A protein surface that mixes acidic, basic and oily side chains poses a chemical problem: a binder must suit them all without burying an unpartnered charge. Here that surface belongs to a DUF4443 domain-containing protein from Thermofilum, and the binder is a nanobody. All structures and binding outcomes below are computed, not measured.

Target: MSTGSSKTYLSFLLFLYVSGGYVSRKTLSSELGLGEGVVRSHLRFLNERGLVRSVRAGNALTDSGRNGVRGLLEAMSAKRLGLAPAWELNAREAVYVLLHGYPPAENVVKLRDEAVREGADGAVIAVFDGGKFRLPPGGEDLCSYAPRLCGEVLGEAEEEDCLLVVFGERLGAAVKGLVGILLSEKAPWRPSLLESLELLLRS

Starting nanobody: QVQLVESGGGLVQAGGSLRLSCAASGSTISSDSMGWYRQAPGKQRELVAAILINGIIKYADSVKGRFTLSRDNAKNTVYLQMNSLKPEDTAVYYCNVKSVRSYWGQGTQVTVSS

Backbone model:
Amino acid sequence: MSTGSSKTYLSFLLFLYVSGGYVSRKTLSSELGLGEGVVRSHLRFLNERGLVRSVRAGNALTDSGRNGVRGLLEAMSAKRLGLAPAWELNAREAVYVLLHGYPPAENVVKLRDEAVREGADGAVIAVFDGGKFRLPPGGEDLCSYAPRLCGEVLGEAEEEDCLLVVFGERLGAAVKGLVGILLSEKAPWRPSLLESLELLLRS
Amino acid sequence: QVQLVESGGGLVQAGGSLRLSCAASGSTISSDSMGWYRQAPGKQRELVAAILINGIIKYADSVKGRFTLSRDNAKNTVYLQMNSLKPEDTAVYYCNVKSVRSYWGQGTQVTVSS
Repeated sequence: MSTGSSKTYLSFLLFLYVSGGYVSRKTLSSELGLGEGVVRSHLRFLNERGLVRSVRAGNALTDSGRNGVRGLLEAMSAKRLGLAPAWELNAREAVYVLLHGYPPAENVVKLRDEAVREGADGAVIAVFDGGKFRLPPGGEDLCSYAPRLCGEVLGEAEEEDCLLVVFGERLGAAVKGLVGILLSEKAPWRPSLLESLELLLRS
Repeated sequence: QVQLVESGGGLVQAGGSLRLSCAASGSTISSDSMGWYRQAPGKQRELVAAILINGIIKYADSVKGRFTLSRDNAKNTVYLQMNSLKPEDTAVYYCNVKSVRSYWGQGTQVTVSS
């Protein structure tokens, strides 16, 4: 059975998902801040479950692996997972998810801190309210700061949707930060996501 | 690496109909958000209709009941049936596929004369 943590496996799955192609073990190691032996063992585990294919060009999600990630997105009522124009956030790399359900306001700072603890430079957690993505606590319109990102999601947004944007020096760091938020004890999405992830990794 | 090929635009009189098509080649179209946006001269690009990841179809208020979005997964093609066209529907219509990255077609002109 699995010996790895749910957080680490989700980071592998989401990183490979947003990368979209083959990624070497060396790149996975540097992006995710993991030793190459740890990367090898995790890739072996995912390969044995048919979620990852390893070839000369590197490692990629299989069709089953991509469908598995989509199942995780559905479990947390996510509408989009994508790459954001990081330069709008003064960053090199950024990843976002648009999903239904906004965390209680008192947890927003703690969730951003979890992303930073995992290696991200920061995170933005905005609620869609009255036709705008609003930043706590002042309610500023995110689209004033990040108009291109907003252009990607605004047409699909609905009231009470949450836009999570995590940014950092490396895509892997941004992904780890996002995973930190999604699996936080303070996240409303954690129970459904964790259950689905455990089922995906068991099979 | 996704390429989108749009067709079906043209000139039509008010009250008429057009059907736009967008054929995709390359990676996965069936698994992500896909649909149509439009841009009239001097205006911002706006959503017309999209199929979201969860299969729900979202329409702009201005087109509800007149436009119908559909998808043929076997042909990797999405369609926009536009009925009861009005002069204000005049715009360049862009096919869009949103996965991890966003892909856009070249646009097709729709002109509705009064």

Numbering runs sequentially along each chain, not by an antibody scheme. Each candidate makes swaps in the parent sequence, the best nanobody so far.

The first candidate carries S99Y and V100W in CDR3. The starting nanobody has no reliable pose, so neither old residue has known contacts. True or false: these swaps strengthen predicted binding?

Prediction: False; binding gets weaker. The pose remains uncertain, leaving no contacts to explain why.

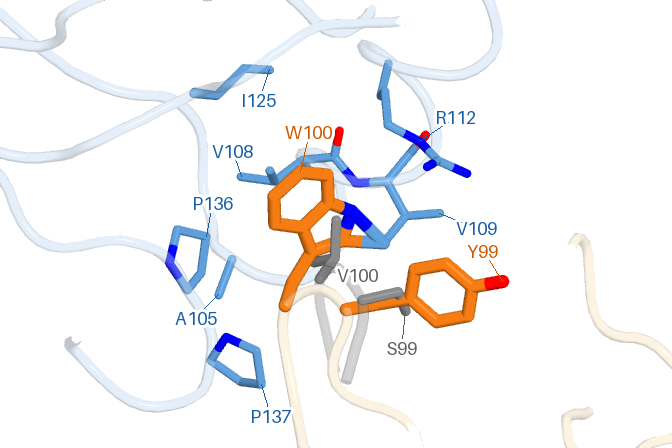
S99Y and V100W near target R112 and I125, with the old binder laid onto the new pose (old side chains gray, new orange, target blue). Dashes in these pictures mark polar contacts in a single prediction; a bond that most other predictions lack is treated as absent in the text.

I29D puts an acid in CDR1, where isoleucine has no established partner. Can you determine whether modelled binding rises?

Prediction: Yes, it rises, and I29D enters the parent sequence. A defined pose emerges, with D29 brushing target R70. A negative charge plausibly suits this basic neighbour.

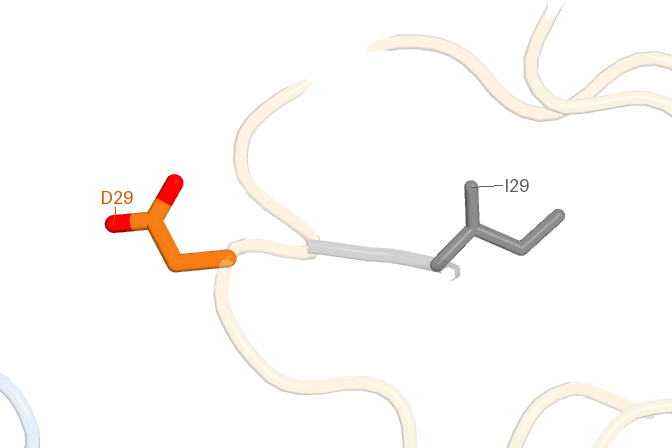
I29D, with the old binder laid onto the new pose and no target residue close enough to draw.

Suppose your budget covers only predicted improvements. Binder S31 makes a backbone hydrogen bond to target R70, and binder L52 rests against target E156. Does S31G with L52F qualify?

Prediction: It doesn't; binding is about level, so the parent stays. G31 loses R70, while F52 keeps E156. Binder K98 gains a salt bridge to E156, perhaps offsetting this and other losses in CDR3.

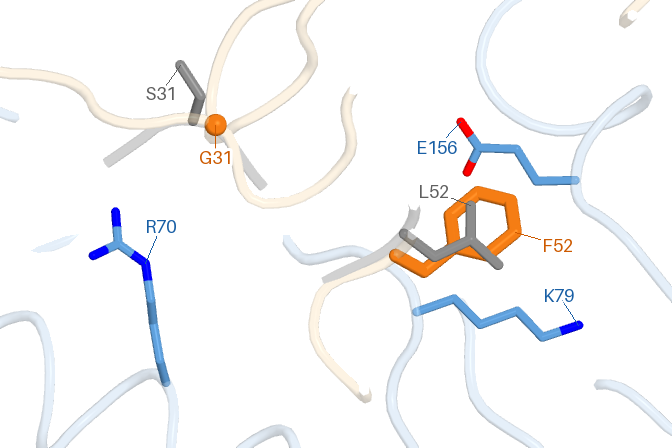
S31G and L52F with target R70, K79 and E156.

D32V replaces a CDR1 acid that lightly touches target R70. True or false: computed binding improves?

Prediction: False; it falls sharply, and the pose becomes unreliable. This lone swap suggests that D32 matters more than its light contact implies, probably because valine cannot complement the arginine's charge.

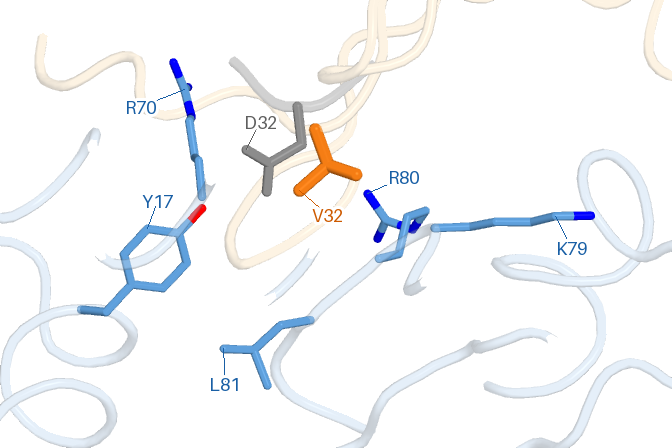
D32V laid onto the parent's pose, near target Y17 and R70.

In CDR2, L52 leans on target E156, I53 leans on target K79, and N54 has no steady partner. Does modelled binding rise after L52K, I53E and N54Y?

Prediction: No, it drops steeply, with no dependable pose. The new charges look complementary, but may be costly where nonpolar side chains were packing. No single swap can be blamed.

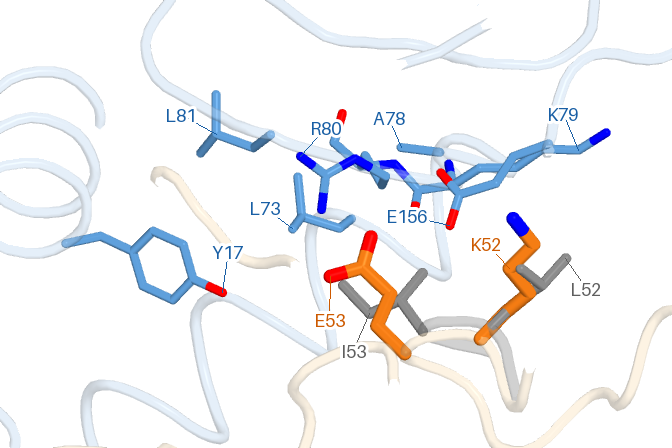
L52K and I53E laid onto the parent's pose, near target K79 and E156.

Binder I53 lies against target K79. Binder V100 nestles among target Y17, V18 and L83, pairing backbones with L83. Do I53T and V100Y earn a place in your budget?

Prediction: They don't; binding goes far down and the pose is lost. Tyrosine may crowd valine's niche, threonine may offer too little nonpolar surface, or both.

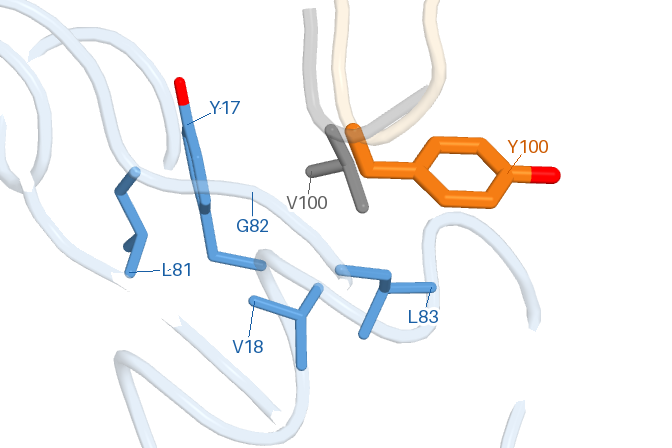
V100Y laid onto the parent's pose, near target Y17, V18 and L83.

S30R lengthens a CDR1 residue that has no steady contact. True or false: it strengthens predicted binding?

Prediction: False; binding is essentially unchanged, and the parent stays. R30 meets target R70 through packing and a backbone hydrogen bond, but binder K98 and R101 lose touch with target E152 and L83. Gains and losses may cancel.

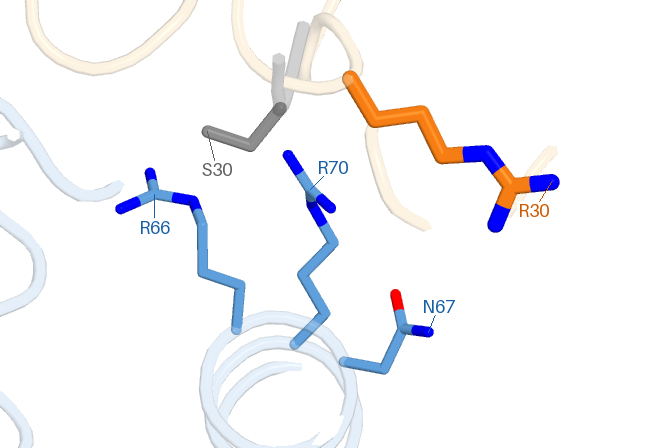
S30R with target R66, N67 and R70.

Binder S33 hydrogen-bonds to target E156, and binder K98 lies along target R80 and E152. Does computed binding rise after S33A and K98R?

Prediction: No, it falls a long way, leaving no trustworthy pose. Alanine cannot make the side-chain hydrogen bond, and arginine's broader tip may fit poorly beside R80. Either could be responsible.

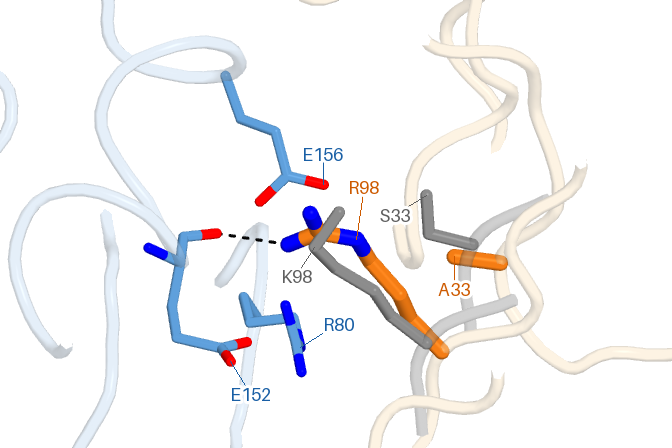
S33A and K98R with target R80, E152 and E156.

Binder S31 and S99 make backbone hydrogen bonds to target R70 and R80 respectively, while binder I53 contacts target K79. Is S31F with I53L and S99N worth funding?

Prediction: It is; binding goes up, and all three join the parent sequence. F31 only grazes R70, N99 keeps the R80 bond, and L53 reaches target R70, L73 and K79. Binder K98 gains a salt bridge to target E156. Leucine's wider packing may help, though its effect is not isolated.

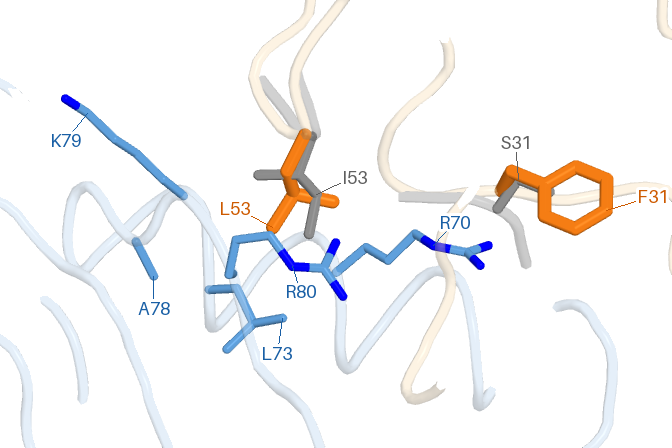
S31F and I53L with target R70, L73 and K79.

Binder S30 now skims target R70, L53 spans target R70, L73 and K79, and K98 touches target R80 while bridging to E156. True or false: S30P, L53V and K98G improve modelled binding?

Prediction: False; binding is much weaker, with no settled pose. Valine shortens the reach, glycine deletes the salt bridge, and proline constrains the loop, so several causes are possible.

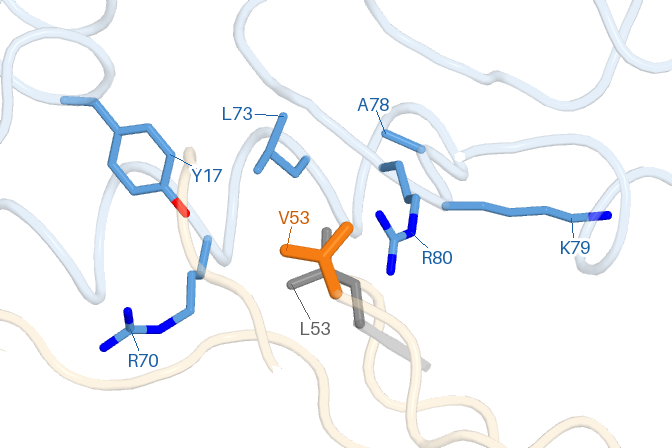
L53V with target R70, L73 and K79.

Binder S33 hydrogen-bonds to target E156, while M34 has no steady target contact. Does predicted binding rise after S33N and M34S?

Prediction: Yes, it rises, and both swaps are kept. N33 bonds to the backbone of target K79, while S34 still makes no steady contact. Binder L53 also pairs backbones with K79, and L52 settles against that residue. The pair probably seats CDR2 more closely along this target strand.

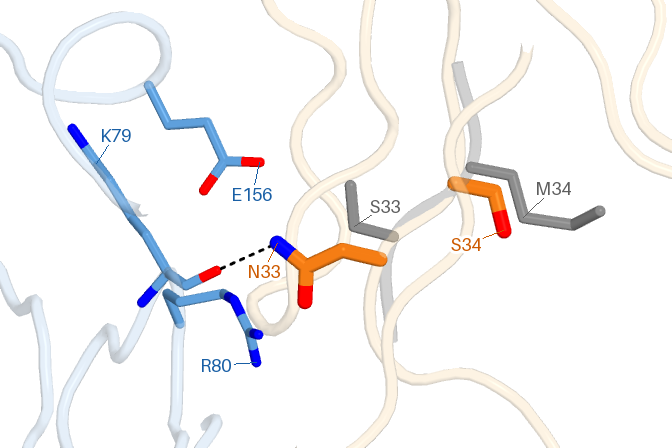
S33N and M34S with target K79, R80 and E156.

Binder N54 touches target S77 and A78, pairing backbones with A78. Binder R101 and S102 graze target R80, and also L83 and E152 respectively. Do N54S, R101N and S102T qualify for your budget?

Prediction: They don't; binding goes down. T102 hydrogen-bonds to R80 and E152, but S54 loses its packing against A78 and N101 leaves L83. Binder L47 and V100 also shed contacts, so lost packing may outweigh the new bonds.

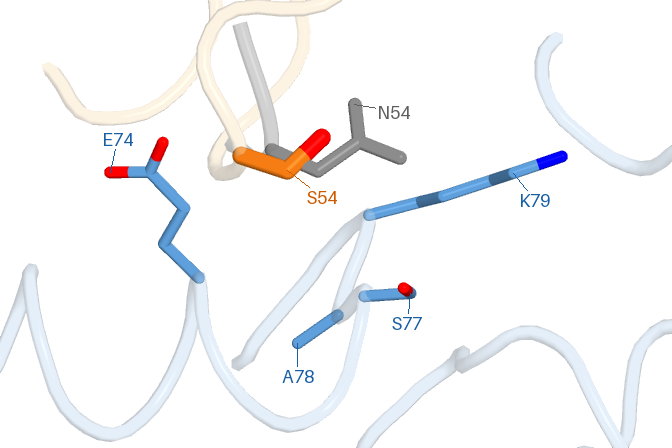
N54S with target S77, A78 and K79.

Binder T28 has no steady partner, while S30 now hydrogen-bonds to target R70. True or false: T28N with S30G strengthens computed binding?

Prediction: True, binding improves, and both enter the parent sequence. Neither new residue holds the target, but binder D29 gains a salt bridge to target R66, and binder K98 bonds to target E152's backbone. A reshaped CDR1 may position D29 better.

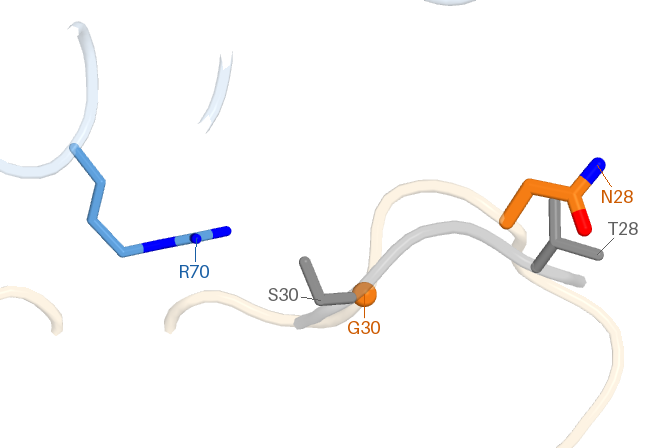
T28N and S30G near target R70.

Binder D32 now hydrogen-bonds to target Y17 and forms a salt bridge with R70. Binder K98 bonds to target E152 and E156 beside the like-charged R80, and S102 brushes R80 and E152. Does modelled binding rise after D32N, K98L and S102L?

Prediction: No, it plunges, and the pose is no longer credible. Removing two salt bridges probably costs more than easing the repulsion from R80 saves.

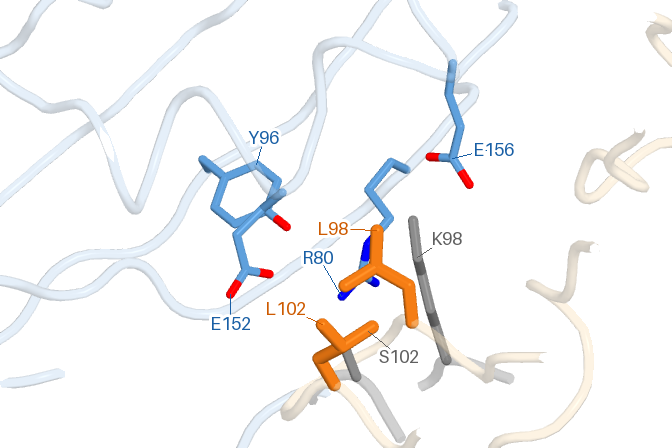
K98L and S102L laid onto the parent's pose, near target R80, E152 and E156.

Binder L52 sits against target K79 and E156, and N99 makes a backbone hydrogen bond to target R80. Would you fund L52S with N99M?

Prediction: They don't qualify; binding goes far down. M99 keeps the R80 bond, but S52 loses E156 and binder K98 loses its bond to target E152. Serine may be too small here, since the larger phenylalanine kept the E156 contact, though N99M could contribute too.

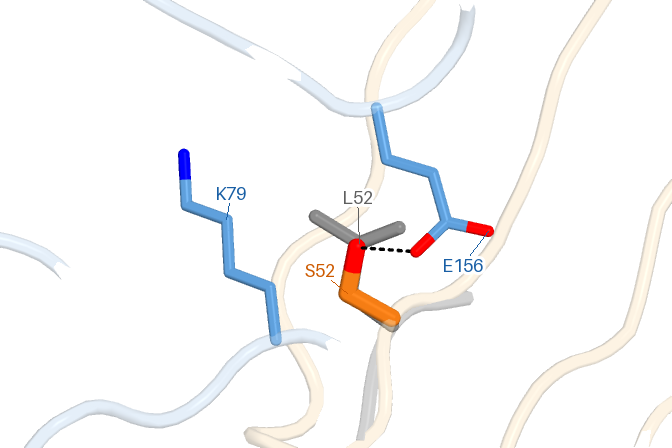
L52S with target K79 and E156.

The best design carries T28N, I29D, S30G, S31F, S33N, M34S, I53L and S99N. It has a confidently modelled interface and is predicted to bind far better than the start.

Final nanobody: QVQLVESGGGLVQAGGSLRLSCAASGSNDGFDNSGWYRQAPGKQRELVAAILLNGIIKYADSVKGRFTLSRDNAKNTVYLQMNSLKPEDTAVYYCNVKNVRSYWGQGTQVTVSS

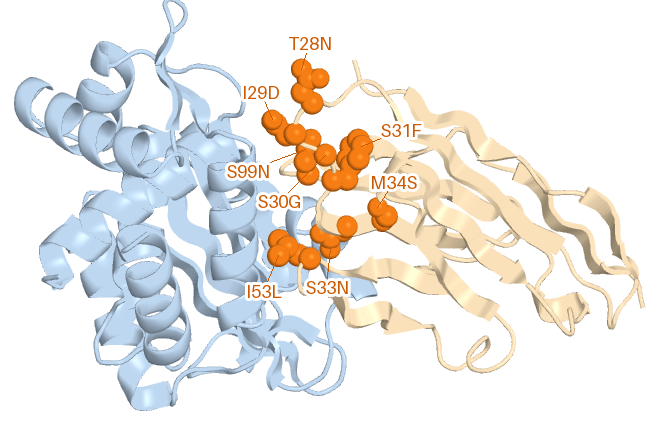
The final complex, target pale blue and binder pale orange, with side chains that differ from the start as orange spheres.

The predictions favor acids at binder positions 29 and 32, facing target R66 and R70, and lysine at 98, facing E156. They favor leucines at 52 and 53 against target K79 and its surroundings, and a compact valine at 100 against V18 and L83. Asparagine at 33 links target K79 and E156, while binder positions 53, 54, 99 and 100 make backbone bonds along target A78 to L83. At the edge, binder L47 and K58 meet target G155 to E158.

The clearest thing to avoid is removing the acid at 32. With less certainty, because those swaps come in groups, the predictions also disfavor replacing K98, shrinking or charging 52 and 53, and putting a bulky aromatic at 100.